# Side-chain replacements in a minibinder designed against dynein light chain

The target is dynein light chain from Opisthokonta, a small subunit of the dynein motor complex.

Target sequence: MCDRKAVIKNADMSEEMQQDSVECATQALEKYNIEKDIAAHIKKGFDKKYNPTWHCIVGRNFGSYVTHETKHFIYFYLGQVAILLFKSG

The starting design is a 92-residue minibinder: GGSSFEVVLRKDDDGYDVFLEFETEDVTFFVFILTAETKEEAERVVEKLREAAEELPSLAEELARALLEGDISAVARALTEIYDEAERILAR

This is the structural model for those sequences.
Amino acid sequence: MCDRKAVIKNADMSEEMQQDSVECATQALEKYNIEKDIAAHIKKGFDKKYNPTWHCIVGRNFGSYVTHETKHFIYFYLGQVAILLFKSG
Amino acid sequence: GGSSFEVVLRKDDDGYDVFLEFETEDVTFFVFILTAETKEEAERVVEKLREAAEELPSLAEELARALLEGDISAVARALTEIYDEAERILAR
């Protein structure tokens, strides 16, 4: 449905990783249909595929972001759910 | 209104996931902490995190502000502080 449309707001990572993050979030929402489970699913998936340590915050009504250049990150919406994923270190 | 800070758990395929949940009138977010292998271990983790006094709720308020303002650097710093504090609490 329209409320599950992915919109990438800002990113500093490869296009492949961006696609993976959106796909992971989509799979998690299809399986669990609960926002907090998205955070766990993405973090675990990225740690496994791209090595530790990734952090994922999921929620609602996050603000607009200015580009930050220090780390691999992506900020996107899946429907009305805001997702921020970045690598520590 | 006002704000709420909660420590919650959810059953998952690989165990029990523990989250911090923070909600204000303006923003809501979830921070994944860890997956415990058993429910008993997860409940002990939840209990320790809930007993953590002012530090985690204060750090969550800081993160909420950063998320609302859209300051990614501040988000990363606040989140790192949350993980560091959670680790200290759980090591006790």

The site spans a helical face of the target bearing Lys36, Asp37, Ala40 and Lys44, the strand from His55 to Arg60, and a nearby surface that includes Phe62, Tyr65, Phe73 and Phe86. The binder's third strand pairs with the target strand, its sheet covers the helical face, and its second and third helices lie against the remaining surface.

All structures are computed, and every statement about binding rests on a prediction rather than a measurement. Each variant is made from, and compared with, the best design at that point, called the working design. Replacements are always in the binder.

## p.Leu79Met

Leu79, in the binder's third helix, packs against target His55 and Ile57. With p.Leu79Met, predicted binding improves, and the variant becomes the working design.

Methionine keeps both partners. Binder Val31 now reaches target Ile57 as binder Leu63 leaves it, and binder Arg10 packs against target Asp37. The flexible, unbranched side chain may let the helix and sheet settle more comfortably around the target strand.

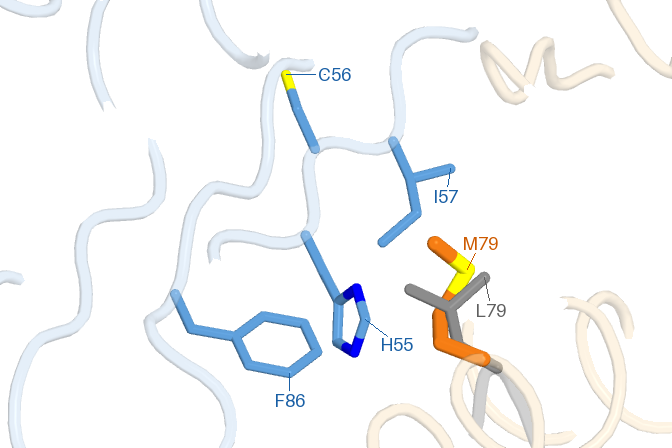
The p.Leu79Met site with target His55, Cys56, Ile57 and Phe86; in all close-ups the old side chain is gray, the new one orange and target residues blue. Here and below, any dashes link polar atoms that lie close in one sampled model; the description keeps to bonds found in a majority of the models.

## p.Arg10Asn + p.Ile72Ala

Arg10, in the first strand, lies against target Ile34, Lys36 and Asp37, forming a salt bridge with the last. Ile72, in the third helix, contacts target His68, Phe73, Leu84 and Phe86. The pair yields a binder predicted to grip about as firmly as the working design, and is not retained.

Asn10 stays against Lys36 and hydrogen-bonds to Asp37, while Ala72 only grazes target Tyr65 and Phe73. Binder Val31 loses target Ile57. The contacts do not explain why so much lost packing is tolerated.

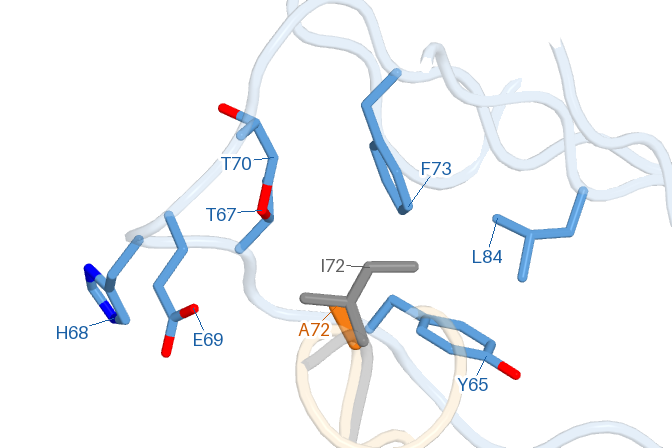
The p.Ile72Ala site with target Tyr65, His68, Phe73 and Leu84.

## p.Phe30Trp + p.Ile72Met

Phe30, in the third strand, rests on target Lys36 and pairs through its backbone with target Val58. Ile72 sits against target His68, Phe73, Leu84 and Phe86. Per the model, these replacements probably boost affinity, and both enter the working design.

Trp30 preserves the old contacts and extends its larger ring over target Glu35, Val58 and Gly59. Met72 exchanges His68 for target Tyr65 and keeps its other partners. Either change could improve nonpolar burial, and their contributions cannot be separated.

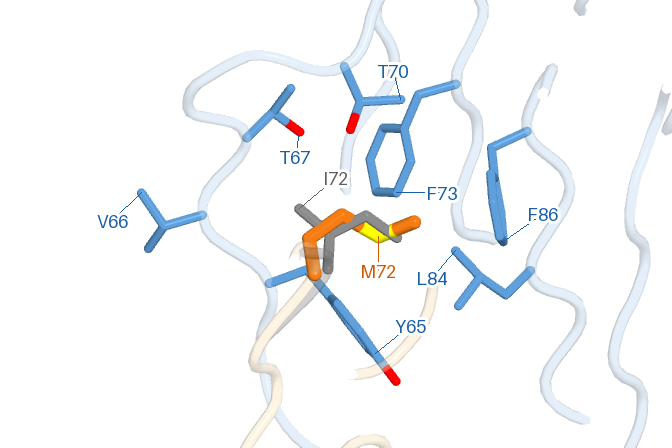
The p.Ile72Met site with target Tyr65, Phe73, Leu84 and Phe86.

## p.Asp12Glu + p.Val27Tyr

Asp12, in the first strand, forms a salt bridge with target Lys44, and loop residue Val27 packs against target Phe62. Owing to this pair, the modelled complex weakens greatly, and the variant is discarded.

Glu12 loses the salt bridge, instead packing against and hydrogen-bonding to target Tyr32, with its charge close to target Asp37. Tyr27 contacts target Asn61 in place of Phe62, and binder Arg10 no longer packs against target Lys36. Charge repulsion and the loss of a hydrophobic contact are both plausible causes.

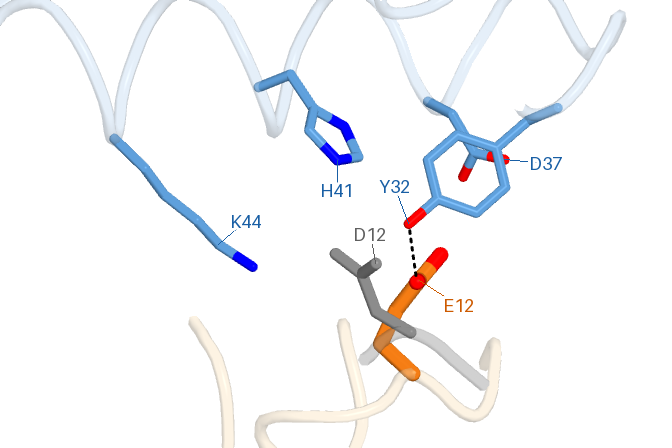
The p.Asp12Glu site with target Tyr32, Asp37, His41 and Lys44.

## p.Phe29Trp

Phe29, in the third strand, lies against target Ile57 and Phe62. In the prediction, p.Phe29Trp probably makes no difference to binding, so phenylalanine stays.

Tryptophan has the same partners, although binder Met72 gains a contact with target Thr70. The position seems to accommodate a larger ring without offering it more useful surface.

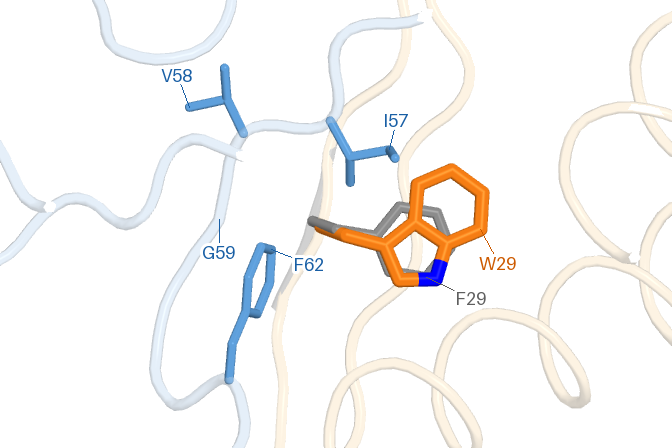
The p.Phe29Trp site with target Ile57, Val58, Gly59 and Phe62.

## p.Phe32Leu + p.Val45His

Phe32, in the third strand, covers target Ala39, Ala40, Lys43 and Lys44. Val45, in the first helix, has no stable target contact. With these replacements, predicted binding holds steady, and neither is kept.

Leu32 retains only Ala40 and Lys44, and His45 also lacks a stable partner. Binder Asp14 and Thr35 now pack against Lys44, and binder Leu63 against target Ile57, perhaps offsetting the missing ring.

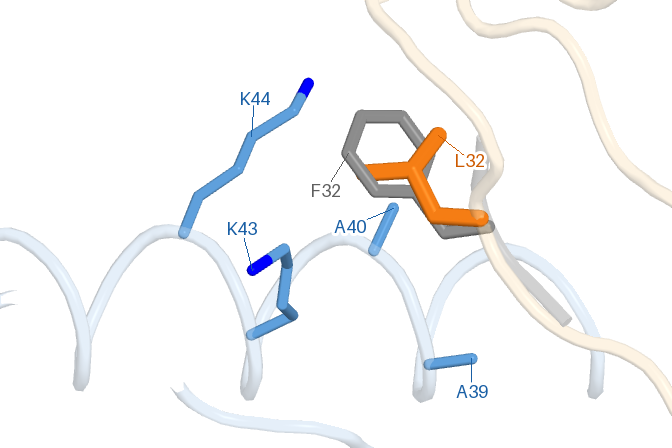
The p.Phe32Leu site with target Ala39, Ala40, Lys43 and Lys44.

## p.Thr28Ala + p.Val31Thr

Both positions are in the third strand, where Thr28 pairs through its backbone with target Arg60 and Val31 contacts target Ile57. The combination yields a binder expected to grip less firmly than the working design, and is dropped.

Ala28 preserves the backbone pairing. Thr31 still touches Ile57 and hydrogen-bonds to the backbone of target Cys56, but a hydroxyl may be costly to bury beside a hydrophobic residue. Although contacts form elsewhere, including a salt bridge from binder Glu21 to target Lys36, binder Val8 loses Lys36 and binder Met72 loses target Phe73.

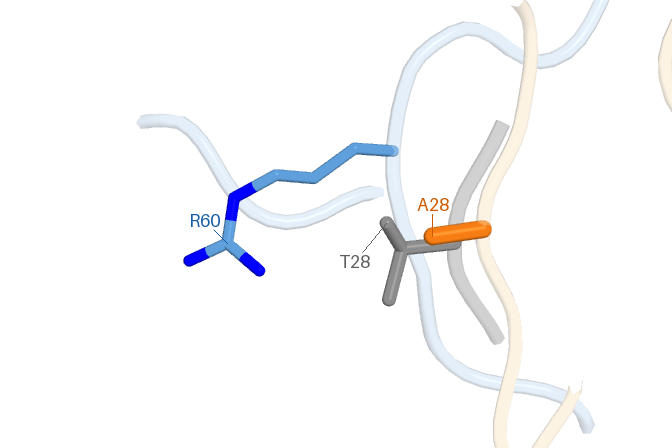
The p.Thr28Ala site with target Arg60.

## p.Phe19Tyr

Phe19, in the second strand, rests on target Lys36 and Ala40. Per the model, p.Phe19Tyr probably lowers affinity, and it is not carried forward.

Tyrosine keeps this packing and adds hydrogen bonds to target Asp37 and the Lys36 backbone. Lys36 gains a salt bridge with binder Glu21 but loses contact with binder Val8. The new bonds may not repay the cost of stripping water from the hydroxyl and disturbing the packing around the lysine.

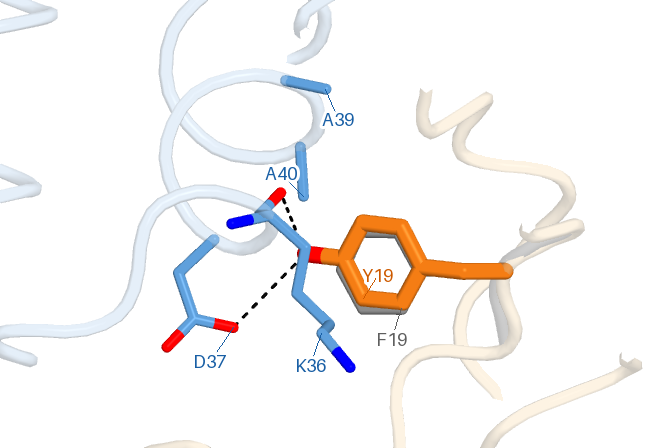
The p.Phe19Tyr site with target Lys36, Asp37, Ala39 and Ala40.

## p.Arg10Glu

Arg10 packs against target Ile34 and Lys36 and pairs with the charge of target Asp37. After p.Arg10Glu, the modelled complex stays about as stable as before, and arginine is retained.

Glutamate keeps the packing and forms a salt bridge with Lys36 instead, while binder Met72 picks up target Thr70. Adjacent opposite charges on the target apparently offer a partner to a side chain of either sign.

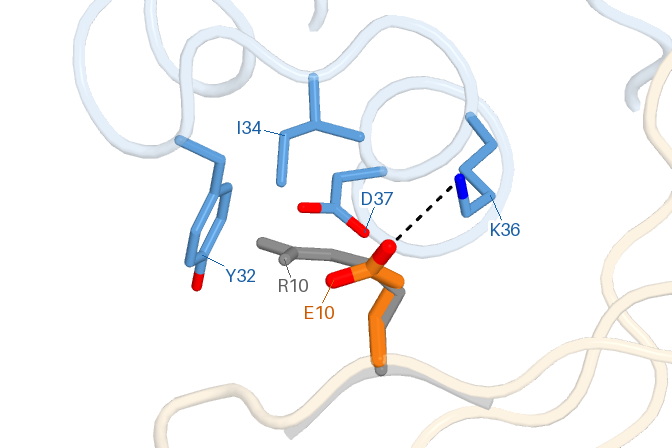
The p.Arg10Glu site with target Tyr32, Ile34, Lys36 and Asp37.

## p.Thr28Ala

Thr28, which hydrogen-bonds backbone to backbone with target Arg60, is now replaced alone. By prediction, p.Thr28Ala probably has no effect on binding, and it is not adopted.

The backbone bond persists, needing no particular side chain, and binder Glu21 again pairs with target Lys36. This points to p.Val31Thr as the likelier cause of the earlier predicted loss.

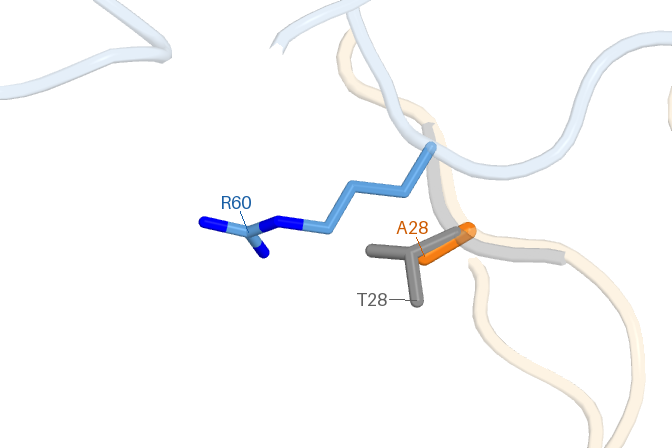
The single replacement p.Thr28Ala with target Arg60.

## p.Ser73Lys

Ser73, in the third helix, hydrogen-bonds to target Glu69. With p.Ser73Lys, computed binding is essentially unchanged, and serine stays.

Lysine only brushes Glu69 and forms no salt bridge despite its complementary charge. The original hydrogen bond therefore seems to contribute little.

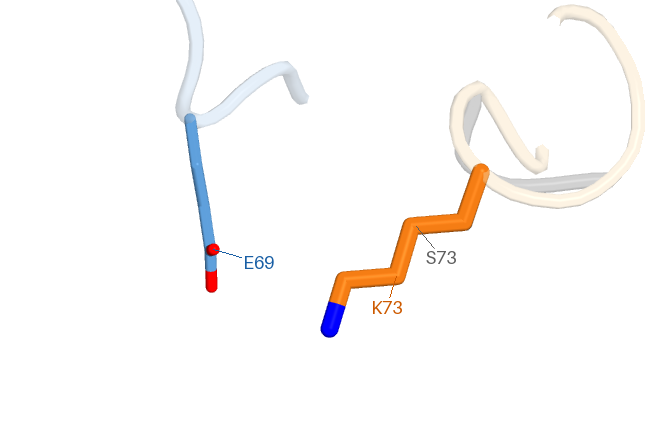
The p.Ser73Lys site with target Glu69.

## p.Phe19Tyr + p.Ser73Ala

Phe19 contacts target Lys36 and Ala40, and Ser73 bonds to target Glu69. Replacing both yields a binder predicted to hold the target less firmly than the working design, which remains in place.

Tyr19 keeps its packing and again bonds to the Lys36 backbone, while Ala73 has no lasting target contact. Lys36 once more gains binder Glu21 and loses binder Val8. Because p.Phe19Tyr alone gives a similar result, the tyrosine is the likelier cause.

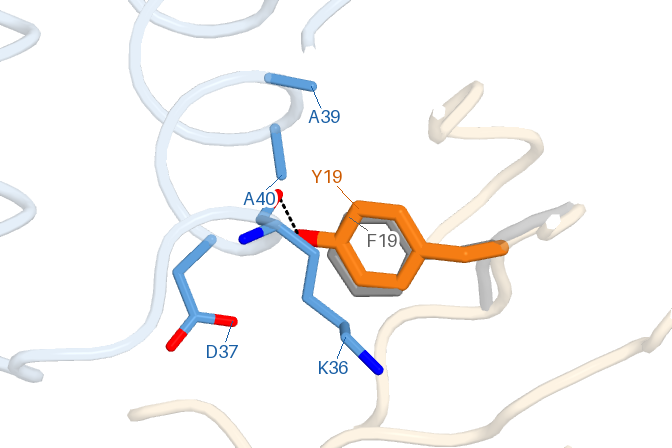
The p.Phe19Tyr site in the double variant, with target Lys36, Asp37, Ala39 and Ala40.

## p.Phe32Leu

Phe32, spanning target Ala39, Ala40, Lys43 and Lys44, is replaced on its own. Per the model, p.Phe32Leu probably does not alter affinity, and the working design keeps phenylalanine.

Leucine again touches only Ala40 and Lys44, with binder Asp14 and Thr35 packing against the lysine. A medium-sized hydrophobic side chain appears sufficient here.

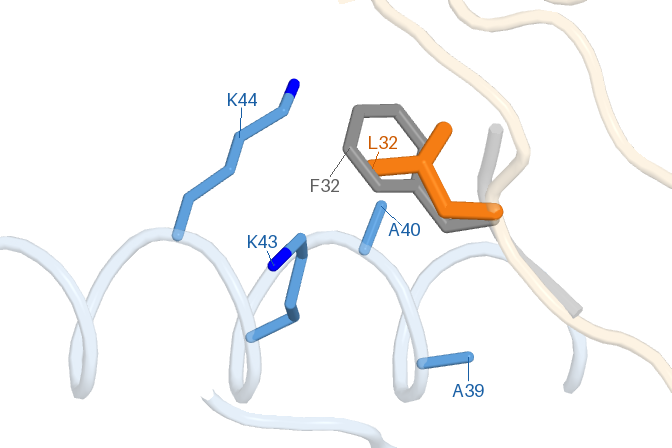
The single replacement p.Phe32Leu with target Ala39, Ala40, Lys43 and Lys44.

## p.Thr35Gln

Thr35, in the third strand, hydrogen-bonds to target Lys44. Following p.Thr35Gln, the complex is predicted to hold together much as before, and the replacement is set aside.

Glutamine makes only glancing contact with Lys44. The lysine still has salt bridges with binder Asp12 and Asp17, which may make the hydrogen bond dispensable.

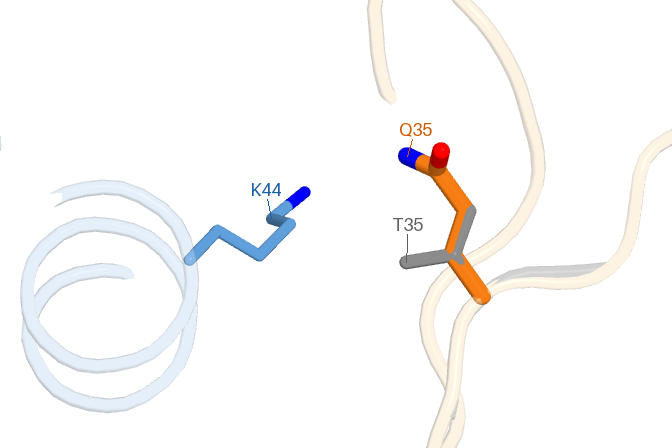
The p.Thr35Gln site with target Lys44.

## p.Arg10Glu + p.Leu68Val

Arg10 lies against target Ile34 and Lys36 and forms a salt bridge with target Asp37. Leu68, in the second helix, skims target Asn61 and Gly63. Together, the replacements probably leave predicted binding unchanged, and neither is retained.

Glu10 keeps the packing and pairs with Lys36, though here it also approaches the like charge of Asp37. Val68 is as marginal to the interface as leucine, which may explain its tolerance.

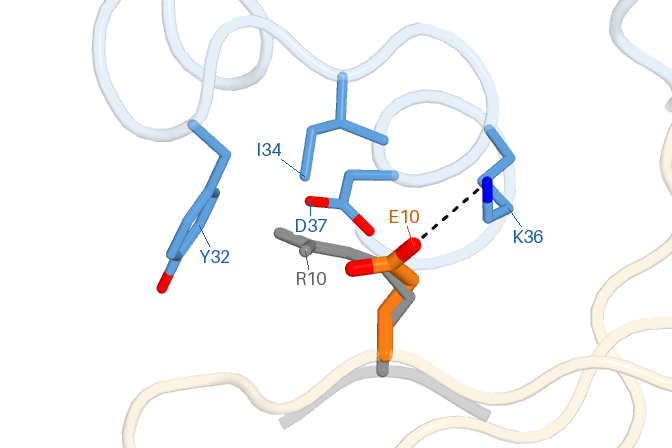
The p.Arg10Glu site in this double variant, with target Tyr32, Ile34, Lys36 and Asp37.

## p.Arg10Glu + p.Thr28Ala

Arg10 contacts target Ile34, Lys36 and Asp37, and Thr28 pairs with the backbone of target Arg60. With both replaced, modelled binding stays level, and the working design stands.

Glu10 again moves the salt bridge to Lys36, and Ala28 preserves strand pairing. Each appears to substitute for an existing interaction, as it does alone, without adding anything.

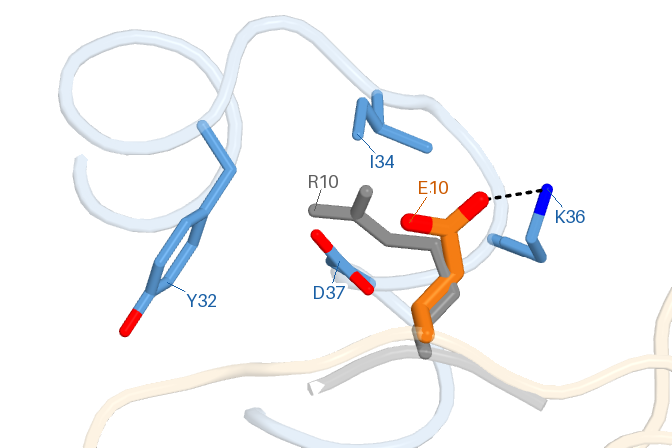
The p.Arg10Glu site in the variant also carrying p.Thr28Ala, with target Tyr32, Ile34, Lys36 and Asp37.

## p.Leu34Met

Leu34 belongs to the third strand but has no consistent target contact. Its replacement yields a binder expected to grip about as firmly as the working design, and is not kept.

Methionine likewise finds no steady partner, so this conservative exchange presumably has little bearing on the interface.

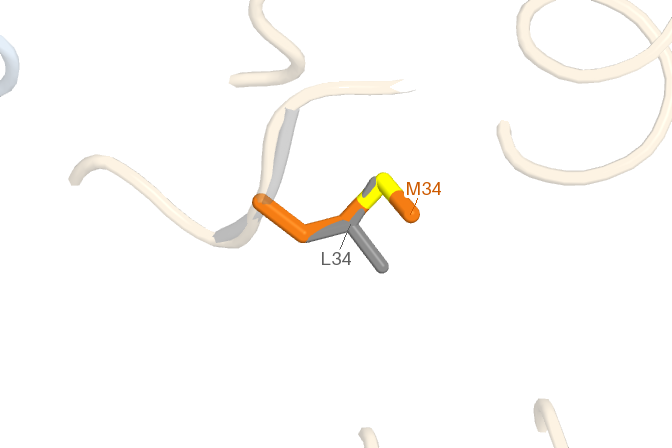
The p.Leu34Met site, with no target residue close enough to be drawn.

## The final design and what the target favors

The best design overall carries p.Phe30Trp + p.Ile72Met + p.Leu79Met. It is predicted to bind far better than the starting design, and its interface is modelled with confidence.

Final sequence: GGSSFEVVLRKDDDGYDVFLEFETEDVTFWVFILTAETKEEAERVVEKLREAAEELPSLAEELARALLEGDMSAVARAMTEIYDEAERILAR

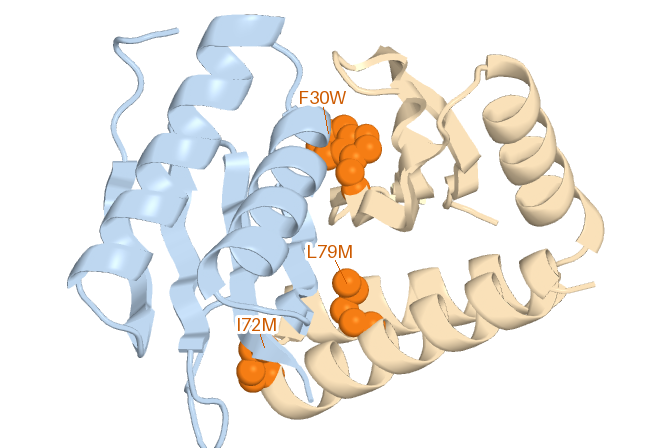
The final complex, with the target in pale blue, the binder in pale orange and side chains that differ from the start as orange spheres.

The predictions favor backbone pairing of binder positions 28 and 30 with target Arg60 and Val58, flanked by nonpolar packing. Methionine suits binder position 79, against target His55, Ile57 and Phe86. Trp30 over target Lys36 and Met72 among the target's aromatic residues are favored as a pair. Binder position 29 accepts phenylalanine or tryptophan, and position 32 phenylalanine or leucine.

The predictions disfavor a hydroxyl on binder Phe19, and probably at Val31, even though each adds hydrogen bonding. They also favor keeping binder Asp12 paired with target Lys44 and binder Val27 against target Phe62, since lengthening both together gives the largest predicted loss. Binder position 10 tolerates either charge, and the replacements tried at 28, 34, 35, 45, 68 and 73 offer no predicted gain.